# Designing an antibody Fv against the GapA-binding peptide SR1P

Target, SR1P from Bacillaceae: MEANKKWLSIPKEIRSELINNVFCRNCSDVVAIESFTIEDNQFGIVLKGKCQQCGHAVARVIESE

Starting Fv: VH: QITLKESGPTLVKPTQTLTLTCTFSGFSLTDIMMHLSWIRQPPGKALEWLALIMDDGEKYNNPSLKSRLTVTKDTSKNQVVLTMTNMDPVDTATYYCARNLNVTGFDYWGQGTLVTVSS VL: DIQMTQSPSSLSTSVGDRVTITCRASQGIGKYLAWYQQKPGKAPKLLIYEAFILRSGVASRFSGSGSGTDFTFTISSLQPEDVATYFCQQFDNMLWTFGQGTKLEIK

The predicted pose of the binder on its target:
């Protein structure tokens, strides 16, 4: 899938930082994202998953270019 | 093309209320994780974050200014309004609106508007 | 509040030189730090986020490193267009604070 290819093209060290730097509105804090999917959008890709601490939905946009 | 622009008065008297409008294009405040913030910079000094309004309408204010700040948005007009009460000469600064992506930083800024608070 | 202290406050150097600017946080902030460039009369420009991740479209001569309390911003080979004030910003909590800036000039 196009979104997965974009994600995997990001160096592993950077991918690790991105999944550990996601804002959770319920915790009002930066958390790790888990059980996430990768979607295309007009700005790049979006990680959508759950807050590791509380399980609420979280997302992170990764803009292309 | 993402752009933001601040508008409002450039001169305000002490004790008056400042109202600034940010008009933006190239994104919507309903786009996921795209938020808008107000930030100011007194002449020759560090930037100071004032407030954030999120894509779902949640608001966060700098605690040191909390009771003085109100932020509202009009998604249909792509506008965000800052209201700051009881202005004082120490509030003289350039005021910026900026897009906040992912609650991590400010990736697009307006040109800023200098607001002078003087008798 | 998390205080961000930059060093040096100003720097004058030559085209082609390596530039190093440091930022120290008053408490550990992980890698939750951004670097900005601001030219006179202009708005800040985000260069680096999460301490070391270069924003798309930013020249590869810019880099960042560090974690915890000590962070470094580097320009590998200074160009004339890099004359600006550079500052850091922590985003570890929702009370975001900025460093006071480092003014970079070419001698």
């Amino acid at each position: 899938m196009e979104a997965n290819k974009k994600w995997l093209s990001i160096p592993k060290e950077i991918r690790s930082e991105l999944i550990n730097n996601v804002f959770c509105r319920n915790c009002s804090d930066v958390v790790a994202i888990e059980s996430f999917t990768i979607e295309d959008n007009q700005f790049g890709i979006v990680l959508k998953g759950k807050c590791q601490q509380c399980g609420h939905a979280v997302a992170r946009v990764i803009e292309s270019e | 093309q993402i752009t933001l622009k601040e508008s409002g008065p450039t001169l305000v008297k002490p004790t008056q209320t400042l109202t600034l409008t940010c008009t933006f294009s190239g994104f919507s405040l309903t786009d996921i994780m795209m938020h808008l913030s107000w930030i100011r910079q007194p002449p020759g000094k560090a930037l100071e974050w004032l407030a954030l309004i999120m894509d779902d309408g949640e608001k966060y204010n700098n605690p040191s200014l909390k009771s003085r700040l109100t932020v509202t948005k009009d998604t249909s007009k792509n506008q965000v309004v800052l209201t700051m009460t009881n202005m004082d000469p120490v509030d003289t600064a350039t005021y910026y609106c900026a897009r906040n992506l992912n609650v991590t930083g400010f990736d697009y800024w307006g040109q800023g508007t200098l607001v002078t608070v003087s008798s | 509040d998390i205080q961000m202290t930059q060093s040096p406050s100003s720097l004058s150097t030559s085209v082609g030189d390596r530039v190093t600017i440091t930022c120290r946080a008053s408490q550990g902030i992980g890698k939750y730090l951004a670097w900005y460039q601001q030219k006179p009369g202009k708005a800040p420009k985000l260069l680096i986020y999460e301490a070391f991740i270069l924003r798309s479209g930013v020249a590869s001569r810019f880099s960042g490193s560090g974690s915890g309390t000590d962070f470094t911003f580097t320009i590998s080979s200074l160009q004339p267009e890099d004359v600006a004030t550079y500052f850091c910003q922590q985003f570890d909590n929702m009370l975001w604070t900025f460093g006071q800036g480092t003014k970079l000039e070419i001698k």

The site on SR1P combines a hydrophobic patch (Phe23, Phe43, Val46, Ala59 and Val61) with charged residues, including Arg25, Asp29, Arg60 and Glu63. The heavy chain (HC) covers most of the patch, while the light chain (LC) reaches a helix bearing Ile14 and Glu17.

Binder residues are marked HC or LC, and unmarked residues belong to the target. Numbering runs sequentially along each chain and follows no antibody scheme. All structures and outcomes here are computed rather than measured, so real binding may differ. Each trial mutates the parent, meaning the best design so far.

## The heavy-chain loops and the target's C-terminal end

Trial 1. How does HC I32W/R99N compare with the starting design?

Prediction: It ranks far lower. In the parent, HC Ile32 rests on Val46 and Ala59, and HC Arg99 forms a salt bridge with Glu63. The variant cannot be placed reliably, so its contacts are unknown. Tryptophan may be too bulky and asparagine lacks the charge to pair with Glu63, but either mutation could be responsible.

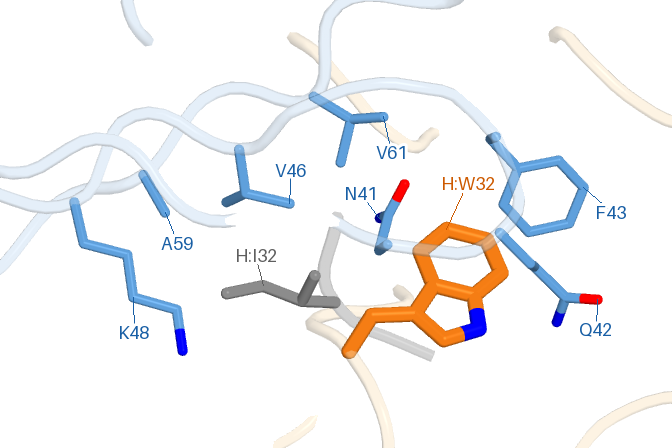
HC I32W, with the old side chain gray, the new one orange, and target residues including Val46 and Ala59 blue. Here and below, any dashes link polar atoms that lie close in one sampled model; a bond that most other predictions lack is treated as absent in the text.

Trial 2. What follows from introducing two histidines, HC D55H/R99H?

Prediction: The variant is predicted to bind far worse. The parent pairs HC Asp55 with Arg25 and HC Arg99 with Glu63, whereas the variant has no dependable pose. Histidine is mostly uncharged at neutral pH and probably replaces neither salt bridge.

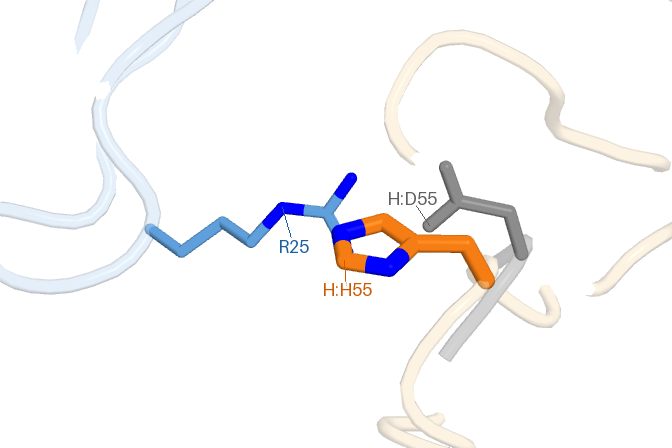
HC D55H near Arg25, with the variant laid onto the parent's pose.

Trial 3. What does HC N102R/LC S56T do to the complex?

Prediction: It is predicted to destabilize the complex greatly. HC Asn102 lies against Arg60 and Val61 and hydrogen-bonds to the Val61 backbone. The variant docks differently, with HC Arg102 reaching Glu63, Ser64 and Glu65, while LC residue 56 moves from Glu65 to Glu17. The long arginine may not fit the asparagine's place, and its new salt bridge to Glu63 apparently does not compensate.

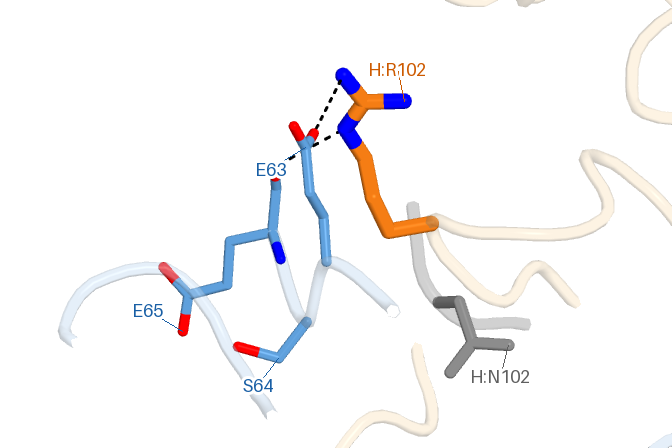
HC N102R beside Glu63, Ser64 and Glu65, with the parent laid onto the new pose.

Trial 4. How does HC D31E/L101V fare?

Prediction: It ranks far below the parent. Originally HC Asp31 touches Phe43, and HC Leu101 lies on Val61 and Glu63. Both mutations preserve the side chain's character while altering its length, yet no trustworthy pose emerges, leaving the loss unexplained.

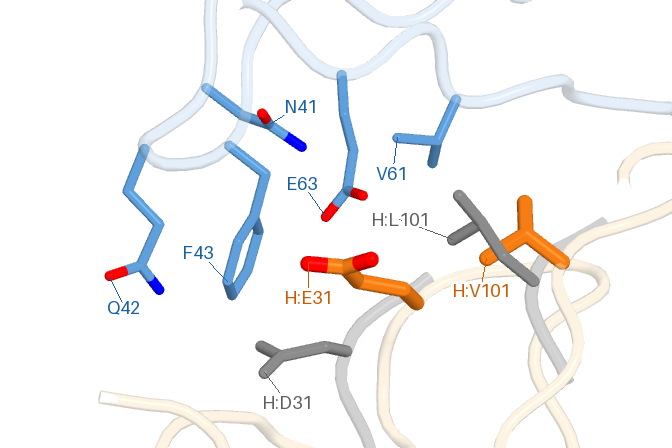
HC D31E/L101V laid onto the parent's pose, near Phe43, Val61 and Glu63.

## Around Arg25, Asp29 and Val61

Trial 5. What is the effect of LC Y32T/D92R?

Prediction: The variant is predicted to bind better and becomes the parent. LC Asp92 only grazes Asp29, another acid, whereas LC Arg92 forms a salt bridge with it. LC Tyr32 touches Asn21 and Val30, and the smaller threonine keeps just Val30. The charge reversal is a plausible source of the gain, though neither mutation is tested alone.

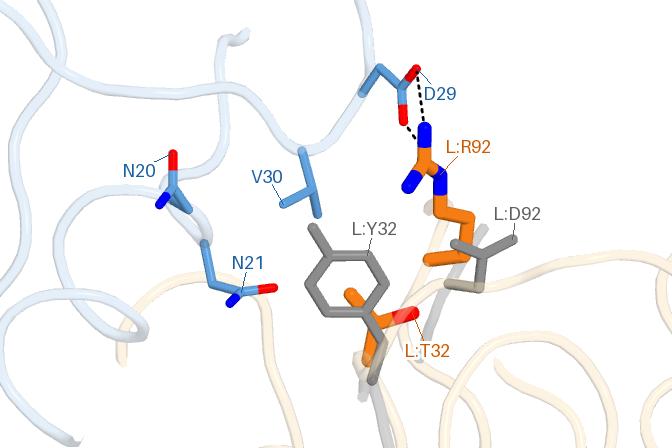
LC Y32T/D92R with Asn20, Asn21, Asp29 and Val30.

Trial 6. Where does HC M33E/G105I rank?

Prediction: It ranks higher, and both mutations carry forward. HC Glu33 keeps the methionine's contact with Ala59 and adds a salt bridge to Arg25, joining HC Asp55 and HC Asp56 around that positive charge. HC residue 105 has no lasting target contact before or after, though an indirect effect is possible. Elsewhere, LC Thr32 trades Val30 for a hydrogen bond to Asn21, and LC Lys31 loses its salt bridge to Glu17.

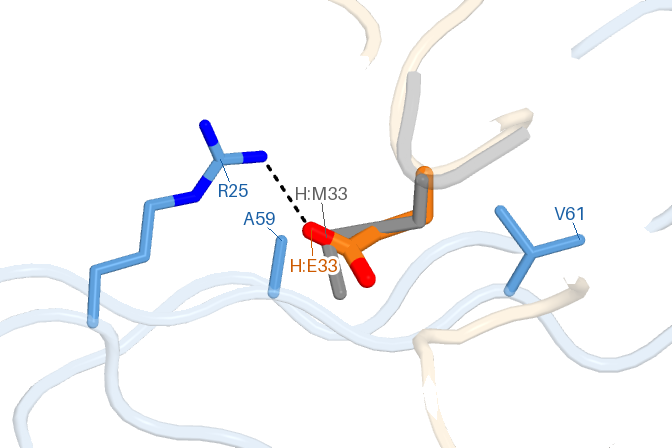
HC M33E with Arg25, Ala59 and Val61.

Trial 7. How does the complex respond to HC H35Y/N102L?

Prediction: A large destabilization is predicted. HC Tyr35 hydrogen-bonds to Arg25, which the histidine only brushes, and Arg25 swaps HC Glu33 for HC Glu58 as a partner. HC Leu102 still touches Arg60 but loses both the packing and the hydrogen bond with Val61. A leucine side chain cannot hydrogen-bond, which may account for part of the drop.

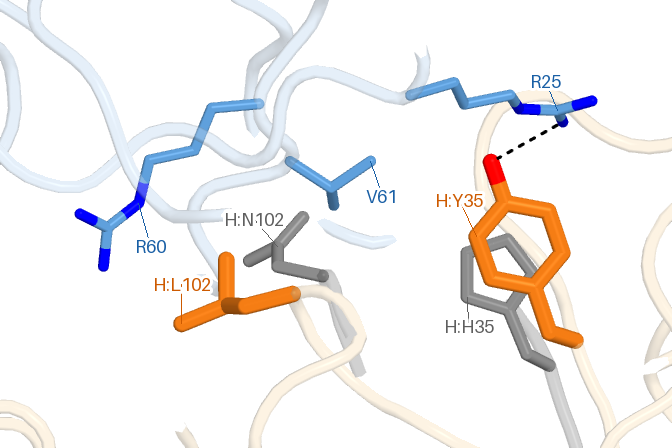
HC H35Y/N102L with Arg25, Arg60 and Val61.

Trial 8. What comes of adding two arginines, HC E58R/LC N93R?

Prediction: The rank is about the same, and the parent stays. HC Glu58 has no steady contact, while HC Arg58 lies against the like-charged Arg25. LC Arg93 keeps the asparagine's backbone hydrogen bond to Asp29 and adds packing there. Repulsion and extra contact may offset each other.

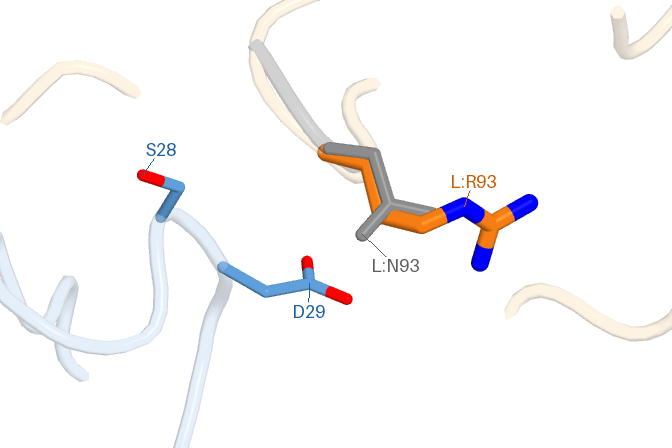
LC N93R with Ser28 and Asp29.

Trial 9. How does HC I32L/Y60H compare with the parent?

Prediction: It is predicted to bind about equally and is not kept. HC Leu32 retains Ala59 but gives up the isoleucine's contact with Val46, suggesting that this contact is dispensable. HC residue 60 makes no stable contact in either form.

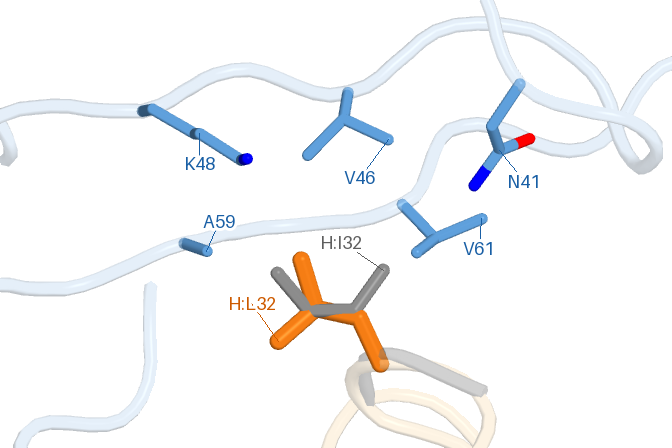
HC I32L with Val46, Ala59 and Val61.

Trial 10. What happens with HC N102L/LC F91Y?

Prediction: This variant is predicted to bind much worse. HC Leu102 again keeps Arg60 and loses Val61, hydrogen bond included. LC Phe91 sits against Phe23 and Val30, but the more polar tyrosine only skims Val30. Two large losses now share HC N102L, which casts suspicion on it without isolating it.

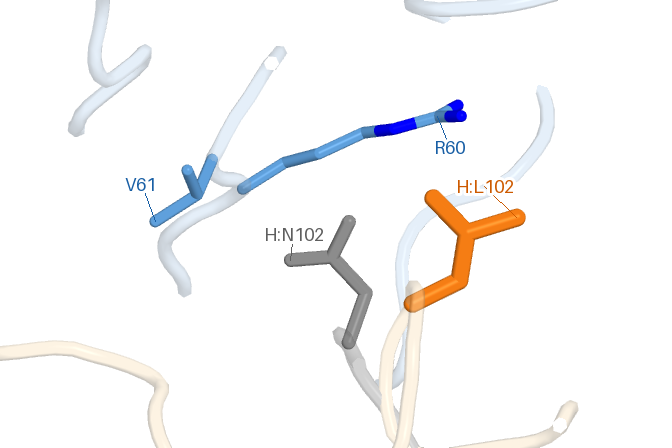
HC N102L with Arg60 and Val61.

Trial 11. What results from combining HC Y60H/LC N93R?

Prediction: The pair ranks about level with the parent, which is retained. HC residue 60 still has no steady partner. LC Arg93 this time loses the backbone hydrogen bond to Asp29 and makes only faint contact with Ser28 and Asp29, so that bond seems to matter little.

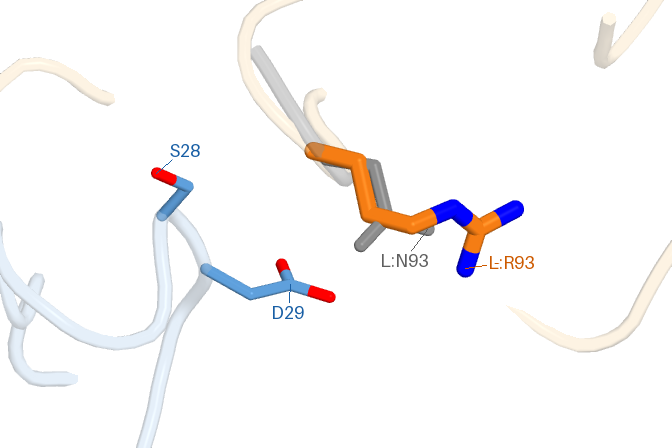
LC N93R beside Ser28 and Asp29.

Trial 12. How do the aromatic mutations HC E33Y/LC S56F fare?

Prediction: Predicted stability is essentially unchanged, and neither is adopted. HC Tyr33 gives up the Arg25 salt bridge and spreads over Val46, Ala59 and Val61, while HC Ile32 loses its hold on that patch. HC Glu58 picks up Arg25, perhaps compensating for the missing acid. LC Phe56 adds Glu63 to the serine's contact with Glu65.

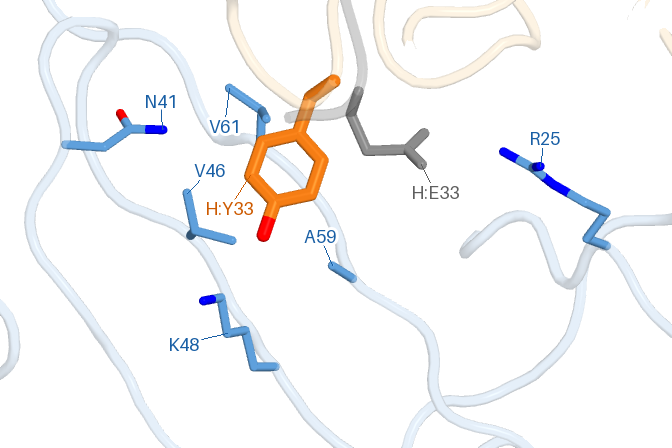
HC E33Y with Arg25, Val46, Ala59 and Val61.

## The helix and the neighbouring strands

Trial 13. What does HC I105T/LC R55Q change?

Prediction: The rank hardly moves, so the parent stands. Neither position holds the target steadily, before or after. HC Asn102, however, leaves Val61 and hydrogen-bonds to the Asn21 backbone, suggesting that its amide can use another partner.

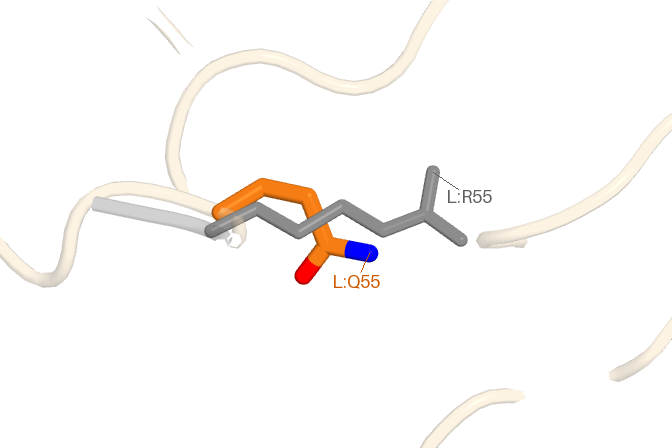
LC R55Q, with no target residue close enough to be drawn.

Trial 14. What is the effect of the smaller side chains in HC L101G/LC F52L?

Prediction: Binding is predicted to be similar, and the parent is kept. Glycine removes the contacts of HC Leu101 with Val61 and Glu63, while LC Leu52 keeps Glu17 but loses Glu13. HC Asn102 shifts from Val61 to the backbones of Asn21 and Phe23, which may compensate. Lost bulk at HC position 101 is therefore unlikely to explain trial 4 by itself.

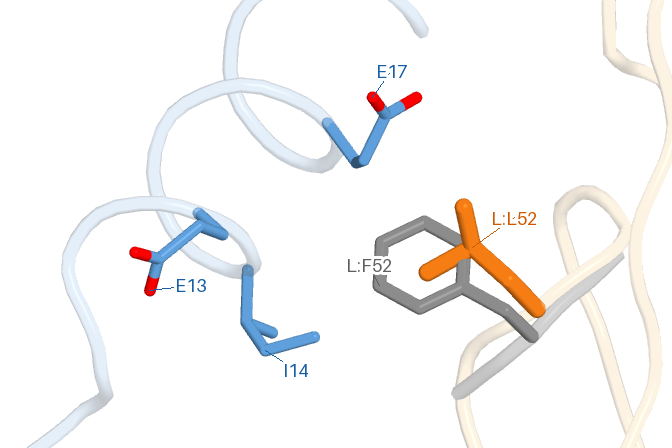
LC F52L with Glu13, Ile14 and Glu17.

Trial 15. Where does HC F27W/LC K31Y rank?

Prediction: It roughly ties with the parent and does not replace it. HC Trp27 meets Phe43 as the phenylalanine does, and LC Tyr31 rests on Glu17 as the lysine does. The parent's lysine no longer forms a salt bridge there, so its charge may be expendable.

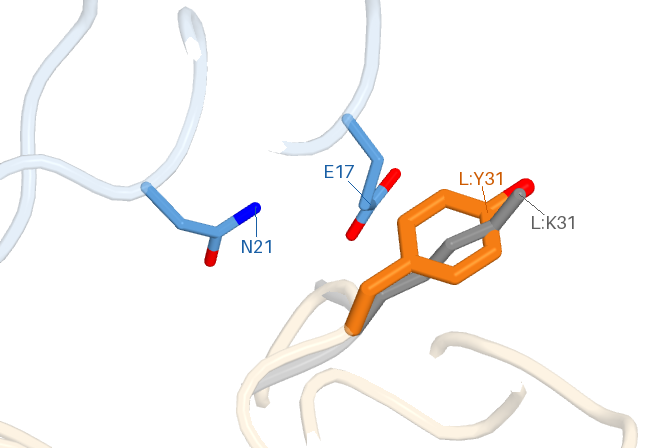
LC K31Y with Glu17 and Asn21.

Trial 16. How does HC E33H/LC R92I affect the complex?

Prediction: The complex is predicted to be about as stable, and the parent remains. HC His33 keeps Ala59 and hydrogen-bonds to its backbone, but Arg25 loses its salt bridges to HC residues 33 and 55. LC Ile92 loses the link to Asp29. The contacts do not fully explain this tolerance, which cautions against crediting the gains of trials 5 and 6 to salt bridges alone.

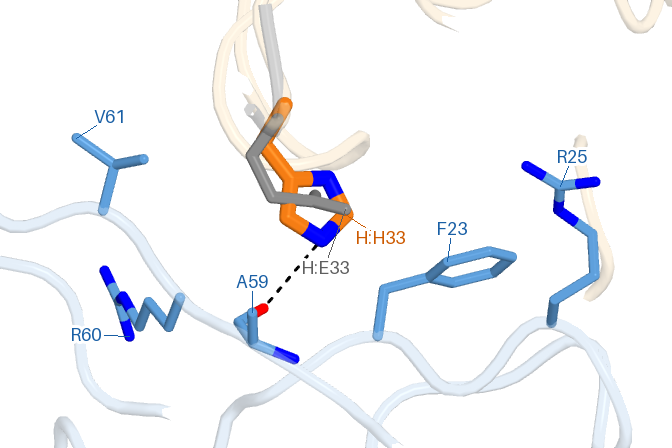
HC E33H with Phe23, Arg25, Ala59, Arg60 and Val61.

## The whole interface

The best design is the one from trial 6. It carries HC M33E/G105I and LC Y32T/D92R, ranks far higher than the start, and has a confidently predicted interface.

Final Fv: VH: QITLKESGPTLVKPTQTLTLTCTFSGFSLTDIEMHLSWIRQPPGKALEWLALIMDDGEKYNNPSLKSRLTVTKDTSKNQVVLTMTNMDPVDTATYYCARNLNVTIFDYWGQGTLVTVSS VL: DIQMTQSPSSLSTSVGDRVTITCRASQGIGKTLAWYQQKPGKAPKLLIYEAFILRSGVASRFSGSGSGTDFTFTISSLQPEDVATYFCQQFRNMLWTFGQGTKLEIK

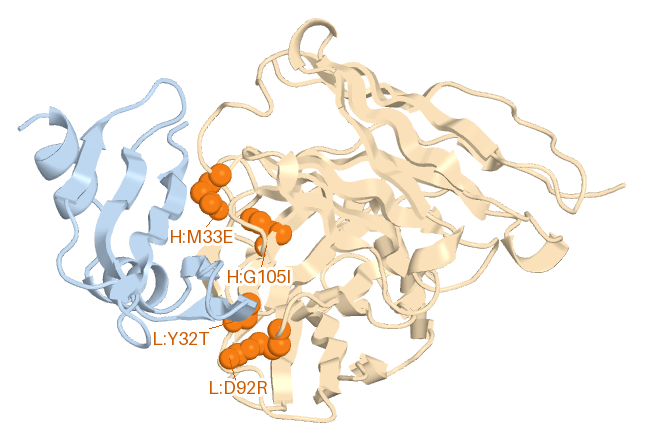
The final complex, with the target pale blue, the binder pale orange, and side chains that differ from the start as orange spheres.

The predictions favor a binder that covers the hydrophobic patch with nonpolar side chains. HC Phe27 and HC Met34 meet Phe43, HC Ile32 meets Val46 and Ala59, and HC Met54, HC Val103, LC Phe91 and LC Met94 surround Phe23. On the helix, LC Ile53 covers Ile14 and Leu18.

Among polar contacts, they favor a small amide at HC position 102 that can hydrogen-bond to the target backbone, arginine at HC position 99 facing Glu63, and acids such as HC Asp55 and HC Asp56 near Arg25. HC Glu33 and LC Arg92 add complementary charges and are favored together with HC Ile105 and LC Thr32. There is latitude here, since variants with tyrosine or histidine at HC position 33, or isoleucine at LC position 92, rank similarly.

The changes to avoid are chiefly replacements of HC Arg99 or HC Asn102, since every such variant ranks far lower. HC I32W, HC D55H, HC H35Y, LC S56T, LC F91Y and HC D31E/L101V also appear in large predicted losses. All of these mutations are tested in pairs, so their individual costs remain uncertain.